Interviewer: The target is Tyrosine specific protein phosphatases domain-containing protein.

Target sequence: MGKLNGDHLDPTAIDISTNPLERRMRGTTAHGWIPFDVPYMTEIGENLWQGGCETGLKLPGNIKHLVSLYPWERYKTHEHLASELYVTMYDSTGQDTSQVEEIALWVAAKRRTGPVLVHCQAGLNRSALIAARALWLDGEIGTGKEIVEHLRATRSPAVLCNPAFEAEVLSWV

Starting nanobody sequence: QVQLQESGGGLVQPGGSLRLSCAASGSLSGMRMLGWYRQPPGKQREWVATISSNLVIVYADSVKGRFAISRDNAKNTVYLQMNDLKPEDTAVYYCNARIPGTSSWGQGTQVTVSS

Predicted starting complex, target first:
Amino acid sequence: MGKLNGDHLDPTAIDISTNPLERRMRGTTAHGWIPFDVPYMTEIGENLWQGGCETGLKLPGNIKHLVSLYPWERYKTHEHLASELYVTMYDSTGQDTSQVEEIALWVAAKRRTGPVLVHCQAGLNRSALIAARALWLDGEIGTGKEIVEHLRATRSPAVLCNPAFEAEVLSWV
Amino acid sequence: QVQLQESGGGLVQPGGSLRLSCAASGSLSGMRMLGWYRQPPGKQREWVATISSNLVIVYADSVKGRFAISRDNAKNTVYLQMNDLKPEDTAVYYCNARIPGTSSWGQGTQVTVSS
């Protein structure tokens, strides 16, 4: 049942969830045509969330630290957000490894004080690369291969579908 | 298991400098992330600075431009150079190492900034 505008008969007033844990993204990746059907955000480790974003979504109240890698869509934030980091990353080849490491160190440090969400547009590649590096730096998961397997098991087989991102993570021993 | 021991704390006047050291019982080469944390009086422990195995460094906003973290793998030691010290920097400073599957903390060293 859609939302009513002035109490009646607005068939365009559709009740769309603003909760990124309920709202789902469905599609097929540009890289390898891998189907996916995931919530906008997924907890992939203790105090570590990975996801995408679409303007209109409300940041869940438990998230204390936000990293946005895609500034063109924004969560509606709340007053209890302790810190935010906005750094544009592109879903392309040739990532700046220094930048990835800096963001990942920030994530690893902040998750000690509360839940961190790292998001990009779809929550499959850029956010996965950052989250993967944070897990590796923290020593939580021993190798890049194990991290790829973990992220795909917890969020989607489509995670790290960009071959450049996958190859980068797989190189960590 | 790697053991960490901090040293170099003390009493210093505002605007002064101190250098903290963290000696490790084993090689730093297996440590992916090394860092300094501090616990101010009556407050929870907070992050100060980290350095990765790739020598990339990140600082907490409150210490940027005043503190410098470094590592000497030959001596198995991590340093924190603290300049332009302020009373709010008063805390017990802890060294931390992240190793696959575990982390190690030192016992801490007291830094007091007081006129």
């Amino acid at each position: 049942m859609g939302k009513l505008n002035g109490d009646h008969l607005d068939p365009t007033a559709i009740d769309i969830s603003t909760n990124p844990l309920e709202r789902r993204m469905r599609g097929t990746t540009a890289h390898g045509w891998i189907p996916f059907d995931v919530p906008y955000m997924t907890e992939i480790g203790e105090n570590l969330w990975q996801g995408g974003c679409e303007t209109g979504l409300k940041l869940p109240g438990n998230i204390k630290h936000l990293v946005s890698l895609y500034p063109w869509e924004r969560y509606k934030t709340h007053e209890h957000l302790a810190s935010e980091l906005y750094v544009t990353m592109y879903d392309s080849t040739g990532q700046d490894t220094s930048q990835v490491e800096e963001i990942a160190l920030w994530v690893a440090a902040k998750r000690r004080t509360g839940p961190v969400l790292v998001h990009c547009q779809a929550g499959l590649n850029r956010s996965a690369l950052i989250a993967a590096r944070a897990l590796w730096l923290d020593g939580e998961i021993g190798t890049g291969k194990e991290i790829v397997e973990h992220l795909r098991a917890t969020r989607s087989p489509a995670v790290l579908c960009n071959p450049a991102f996958e190859a980068e993570v797989l190189s960590w021993v | 298991q790697v053991q960490l021991q901090e040293s170099g704390g003390g009493l210093v006047q505002p605007g002064g400098s101190l250098r903290l050291s963290c000696a490790a019982s084993g090689s730093l080469s297996g440590m992916r992330m090394l860092g300094w944390y501090r616990q101010p009086p009556g407050k929870q422990r907070e992050w100060v600075a980290t350095i990765s195995s790739n020598l990339v460094i990140v600082y907490a906003d409150s210490v940027k431009g005043r503190f410098a973290i470094s590592r000497d793998n030959a001596k198995n030691t991590v340093y924190l150079q603290m300049n332009d010290l302020k009373p709010e920097d008063t805390a017990v400073y802890y060294c931390n190492a992240r190793i696959p599957g575990t982390s190690s903390w030192g016992q801490g060293t007291q830094v007091t900034v007081s006129s």

Designer: Every structure and every effect on binding described here comes from computation, with no experiment behind it.

Interviewer: Numbering each chain sequentially, what does R32K+G101D do to the nanobody?

Designer: It is predicted to be damaging. The binder's R32, in CDR1, hydrogen-bonds to the backbone of target W136 and G142 while resting against W136 and L137. Lysine, with fewer ways to donate hydrogen bonds, keeps the W136 bond and the packing but loses G142. In CDR3, the binder's G101 makes a backbone hydrogen bond with target G139, whereas aspartate finds no lasting contact. Either loss could matter.

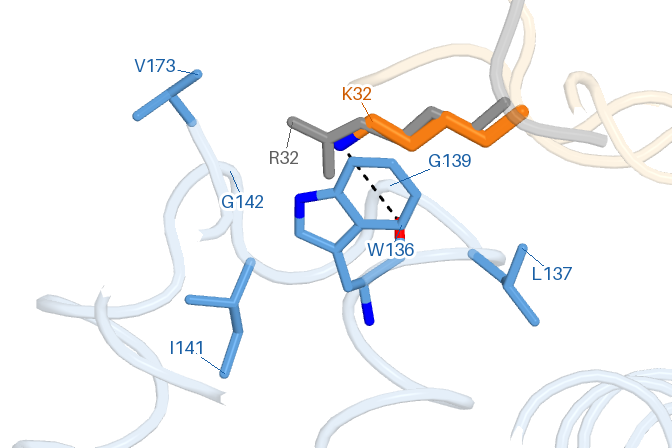
R32K beside target W136, L137 and G142, with the old side chain gray, the new one orange and target residues blue. Each close-up shows one of several predicted models, with close polar atoms joined by dashes; the description keeps to bonds found in a majority of the models.

Interviewer: What about R32A+S53P?

Designer: The prediction is that it's severely damaging, and no reliable bound arrangement emerges. Alanine cannot supply arginine's side-chain hydrogen bonds. The binder's S53, in CDR2, has no persistent target contact, though proline could constrain that loop. The two effects can't be separated here.

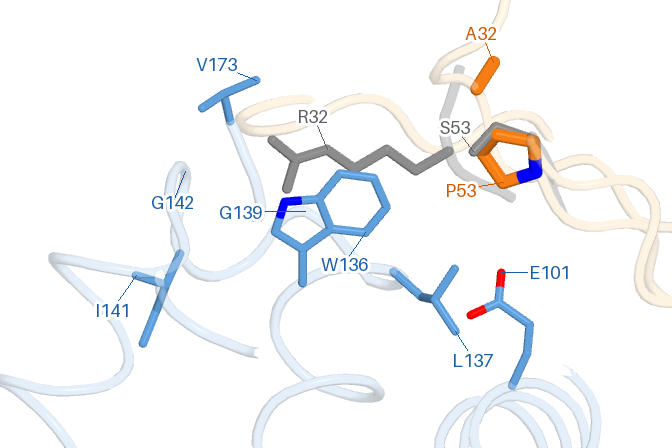
R32A+S53P laid onto the earlier design's pose, near target E101, W136, L137 and G142.

Interviewer: And R32G on its own?

Designer: That too is predicted to be severely damaging, with the nanobody's placement uncertain. Glycine removes the whole side chain that reaches target W136, L137 and G142, and may also loosen CDR1. Since this swap comes alone, it suggests the interface depends heavily on R32.

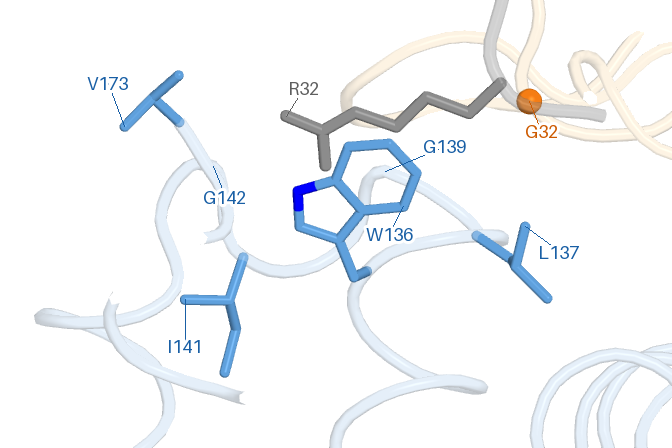
R32G with target W136, L137 and G142.

Interviewer: How does R32Q+S53F fare?

Designer: It is predicted to be very damaging, again without a trustworthy binding geometry. Glutamine can donate hydrogen bonds, but it is shorter than arginine and uncharged, so it may not bridge to the same target backbone. Phenylalanine adds bulk at binder position 53, with a share in the result that remains unknown.

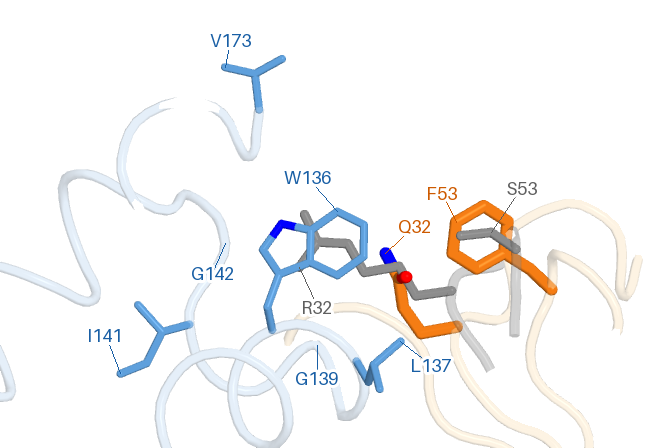
R32Q+S53F with target W136, L137 and G142.

Interviewer: What happens with I99L+S103D, both in CDR3?

Designer: The pair is predicted to be advantageous and becomes the current lead. The binder's S103 has no stable target contact, but aspartate there forms a salt bridge with target R112. At binder position 99, isoleucine grazes target G139, and leucine grazes D138 and G139. The new charge pair is the likelier explanation, although neither swap appears alone.

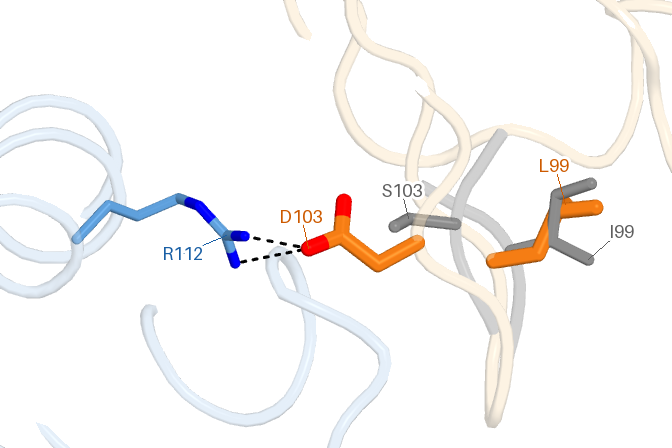
I99L+S103D with target R112.

Interviewer: On that lead, what does S52H+V58L give?

Designer: A variant predicted to be highly damaging, with no dependable pose. Both positions are in CDR2, facing a target helix. The binder's S52 hydrogen-bonds to target E101 and sits against E101 and L105, while its V58 lies against E102 and L105. Both replacements are larger, so crowding is a plausible cause.

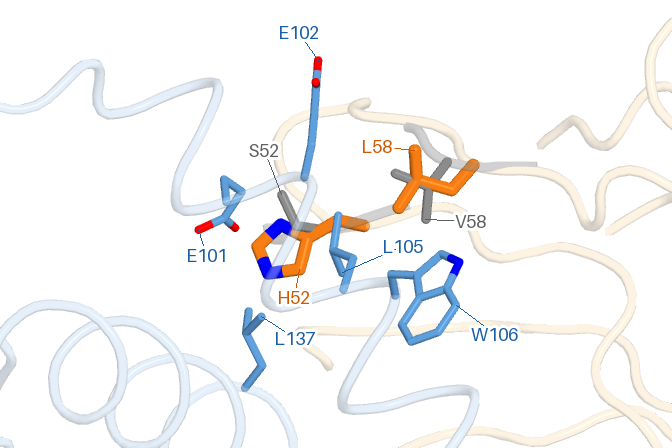
S52H+V58L with target E101, E102 and L105.

Interviewer: And M33L, in CDR1?

Designer: It is predicted to be damaging. The binder's methionine nestles against target L105, A108 and L137. Leucine keeps L105 and L137 but misses A108, and the binder's framework W47 loses its contact with target W106. Both side chains are hydrophobic, so shape probably matters: branched leucine may fit less well than a longer, flexible chain.

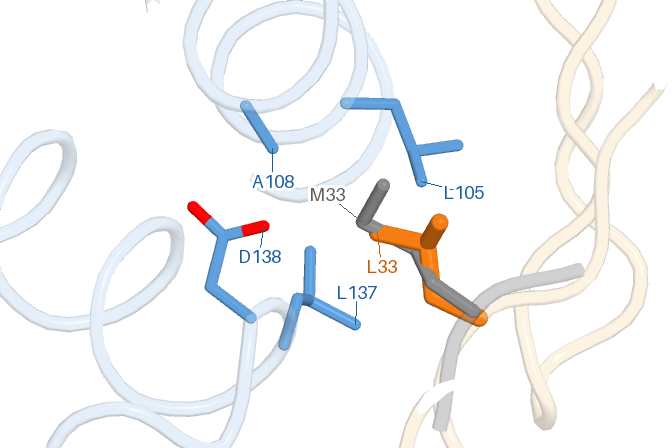
M33L with target L105, A108, L137 and D138.

Interviewer: What does L99G do?

Designer: This swap is predicted to be advantageous, so the current lead now carries G99 and D103. Leucine and glycine both only brush target D138 and G139, which leaves the gain unexplained by contacts. Glycine may let CDR3 take a more favorable backbone shape, but that is an inference.

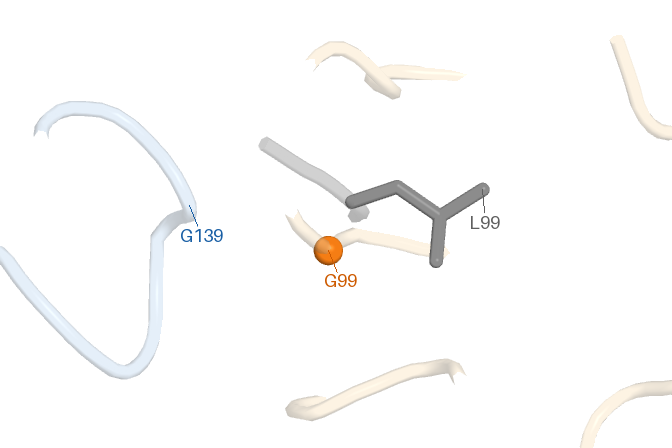
L99G near target G139.

Interviewer: How about R32M?

Designer: Methionine is predicted to be damaging there. It still lies against target W136 and L137, much as arginine does, but the hydrogen bonds to the W136 and G142 backbone disappear. That suggests packing does only part of the job, with arginine's polar tip supplying the rest.

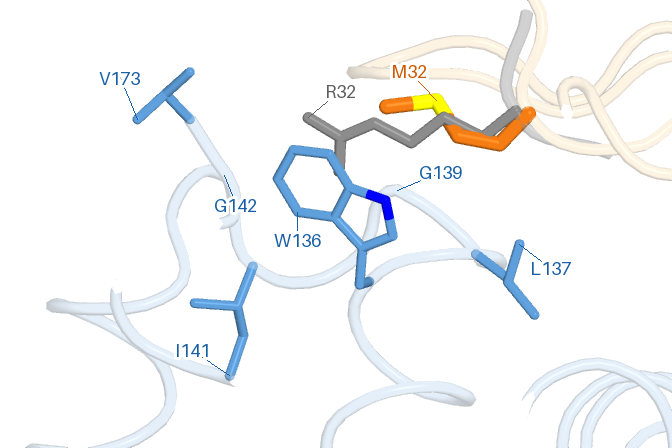
R32M with target W136, L137 and G142.

Interviewer: And an aromatic side chain, R32F?

Designer: The predicted effect is severely damaging. Phenylalanine contacts target W136 and L137 and also reaches G139, yet it makes neither of arginine's backbone hydrogen bonds. Extra nonpolar contact apparently cannot replace them, and a rigid ring may suit this spot less well than flexible methionine.

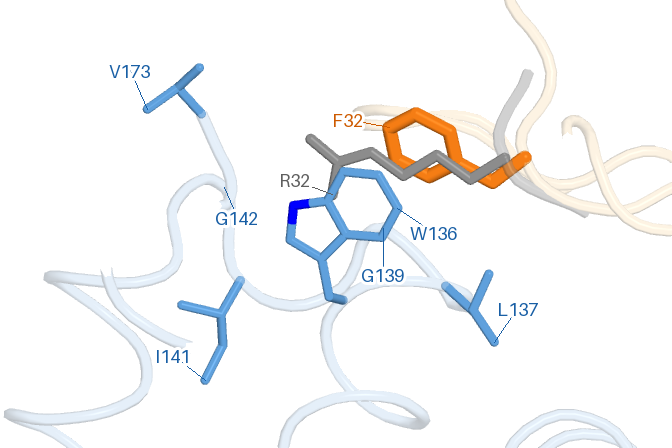
R32F with target W136, L137, G139 and G142.

Interviewer: What comes of S52I+V58I?

Designer: It is predicted to be very damaging, and the complex has no convincing arrangement. Isoleucine at binder position 52 lacks serine's hydroxyl for bonding to target E101, and at 58 it adds bulk beside E102 and L105. As with S52H+V58L, this face seems to dislike enlargement, though either position could be responsible.

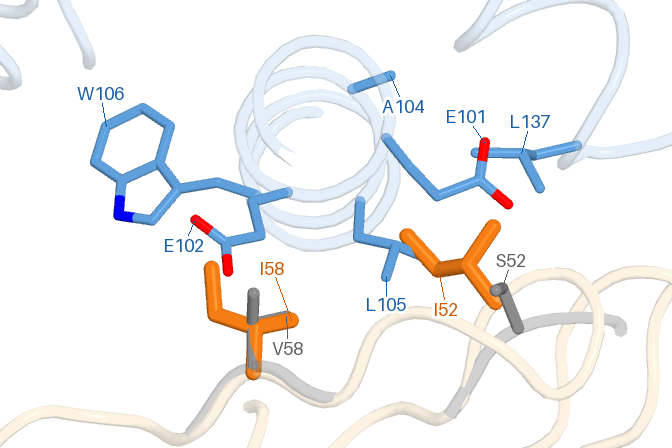
S52I+V58I laid onto the earlier design's pose, with target E101, E102 and L105.

Interviewer: What about M33Q+R98E?

Designer: Together they are predicted to be severely damaging, leaving the binding mode unresolved. In the current lead, M33 touches target L105, A108, L137 and D138. The binder's R98, in CDR3, forms a salt bridge with D138, hydrogen-bonds to its backbone, and lies against it and the like-charged target R112. Glutamate would bring a negative charge up to D138 while glutamine makes position 33 polar. This variant can't apportion the blame.

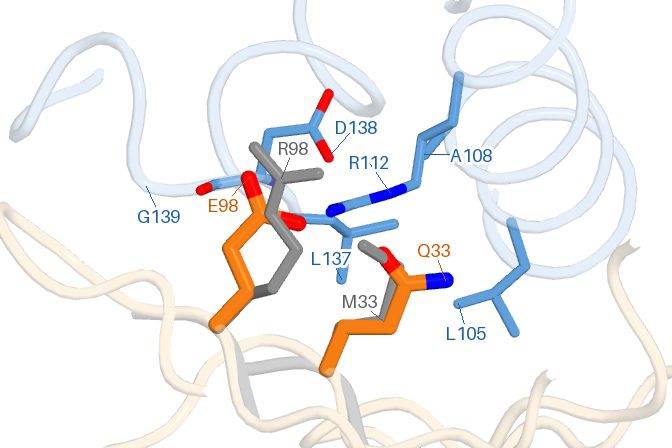
M33Q+R98E laid onto the earlier design's pose, with target L105, R112, L137 and D138.

Interviewer: How does T50V, in CDR2, compare?

Designer: It is predicted to be tolerated, with essentially no change. The binder's threonine only skims target L105 and A109. Valine, similar in size but nonpolar, settles against L105, while the binder's M33 loses contact with target D138. These shifts may offset each other, and the current lead keeps T50.

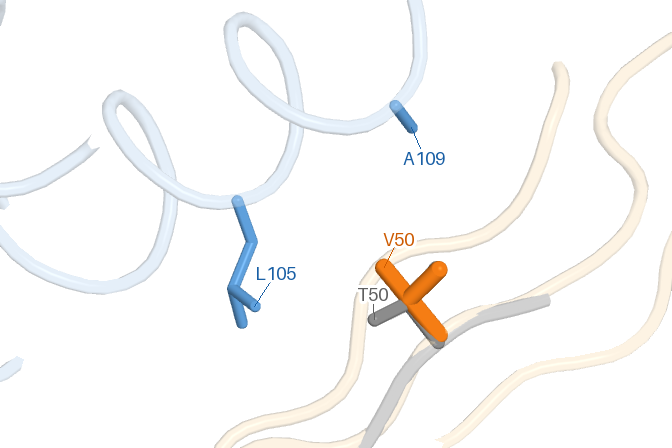
T50V with target L105 and A109.

Interviewer: And R32M+T102H?

Designer: That combination is predicted to be damaging. Methionine again keeps the packing on target W136 and L137 and gives up the backbone hydrogen bonds. In CDR3, the binder's T102 lightly touches target D138, and histidine has no consistent contact. R32M alone gives a comparable outcome, so it could account for this one.

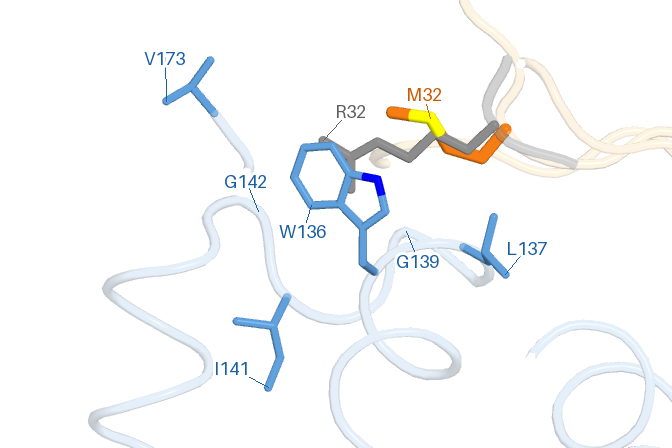
R32M with target W136, L137 and G142.

Interviewer: What does V56L+R98E do?

Designer: It is predicted to be highly damaging. The binder's V56, in CDR2, rests on target E101, E102 and L105, whereas leucine contacts S98 and E101. E98 gains a salt bridge with target R112, but loses arginine's bonds to D138 and puts a like charge beside it. The binder's M33 also loses contact with D138, and S52 its packing on E101. A new salt bridge evidently doesn't guarantee a gain, though the swaps' separate costs are unknown.

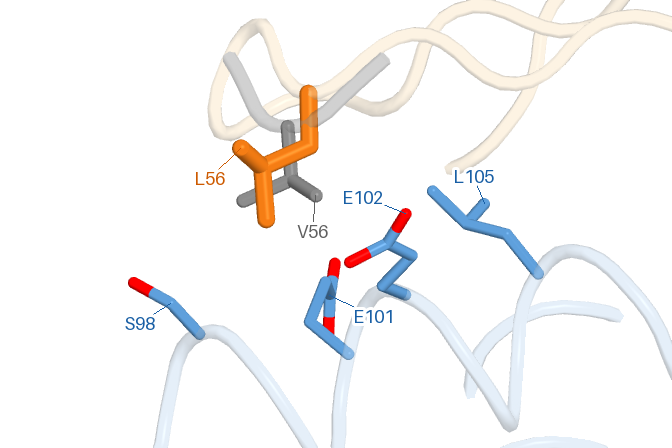
V56L with target S98, E101, E102 and L105.

Interviewer: What about M33Q+T102S?

Designer: This variant is predicted to be advantageous and becomes the current lead, retaining G99 and D103. Glutamine gives up methionine's packing on target L105, A108 and D138, stays against L137, and hydrogen-bonds to D138 and the L137 backbone. The binder's T50 now rests on L105, while S102 loses threonine's faint contact with D138.

Glutamine's amide plausibly suits those polar partners, although T102S may contribute. The result also points toward R98E as the trouble in M33Q+R98E.

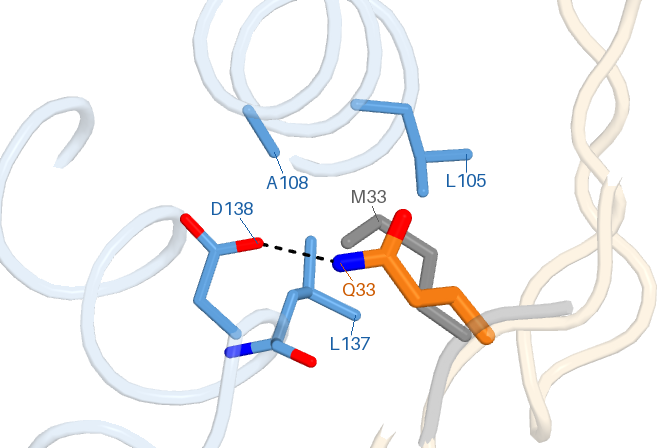
M33Q with target L105, A108, L137 and D138.

Interviewer: How does R32M+V56R fare on that lead?

Designer: The outcome is predicted to be severely damaging, with no credible bound pose. Methionine cannot make R32's hydrogen bonds to the target backbone. Arginine at binder position 56 might seem a match for target E101 and E102, but it is much larger than the valine lying against them and L105. Since R32M alone does less harm on an earlier lead, V56R probably adds to the damage.

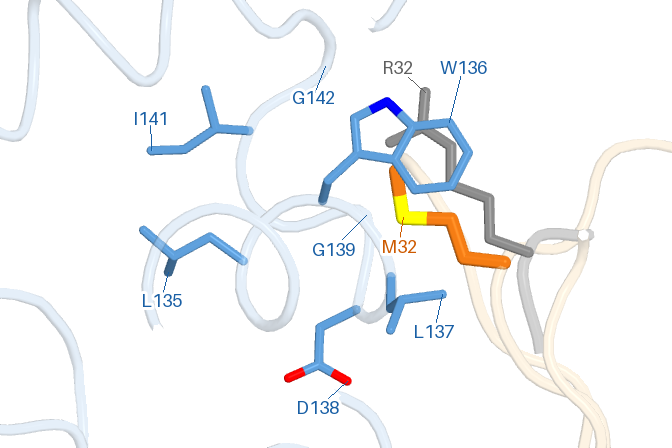
R32M laid onto the earlier design's pose, with target W136, L137 and G142.

Interviewer: And G99L?

Designer: Restoring leucine is predicted to be damaging, so glycine stays. Either residue makes only glancing contact with target D138 and G139. The variant even gains contacts elsewhere: the binder's R32 hydrogen-bonds to the backbone of target I141, Q33 touches L105, and N96 hydrogen-bonds to R112. The contacts don't explain the loss, but glycine is now favored over leucine in both directions, consistent with an effect on loop shape.

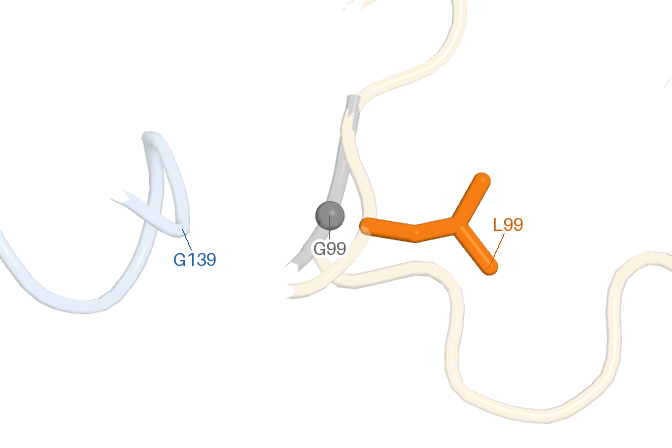
G99L near target G139.

Interviewer: Which design is best overall?

Designer: The one carrying M33Q+I99G+T102S+S103D. Its predicted binding is far better than the starting nanobody's, and its interface is modelled with confidence.

Final sequence: QVQLQESGGGLVQPGGSLRLSCAASGSLSGMRQLGWYRQPPGKQREWVATISSNLVIVYADSVKGRFAISRDNAKNTVYLQMNDLKPEDTAVYYCNARGPGSDSWGQGTQVTVSS

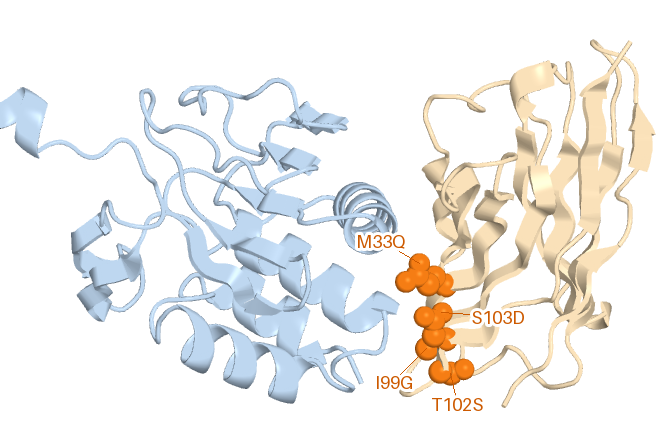
The whole final complex, with the target pale blue, the binder pale orange and side chains that differ from the start as orange spheres.

Interviewer: What does this target want from a binder?

Designer: Around target W136 to G142, the predictions favor hydrogen-bond donors with the right reach. Binder position 32 wants arginine, which combines packing with bonds to the W136 and G142 backbone, and every variant replacing it fares worse. Q33 bonds to L137 and D138, and R98 pairs with D138. Nearby, target R112 takes a salt bridge from the binder's D103 and packs against framework Y37 and W105.

Along the helix bearing target E101, E102 and L105, the predictions favor compact side chains. The binder's S52 and N54 hydrogen-bond to E101, V56 and V58 supply close packing, and position 50 accepts threonine or valine. Framework W47 covers target W106, A109 and K110. Within CDR3, glycine is preferred to leucine at 99.

The predictions argue against replacing R32 or putting leucine at 33. They also caution against reversing the charge at 98 and enlarging 52, 56 or 58, though that evidence comes only from paired swaps.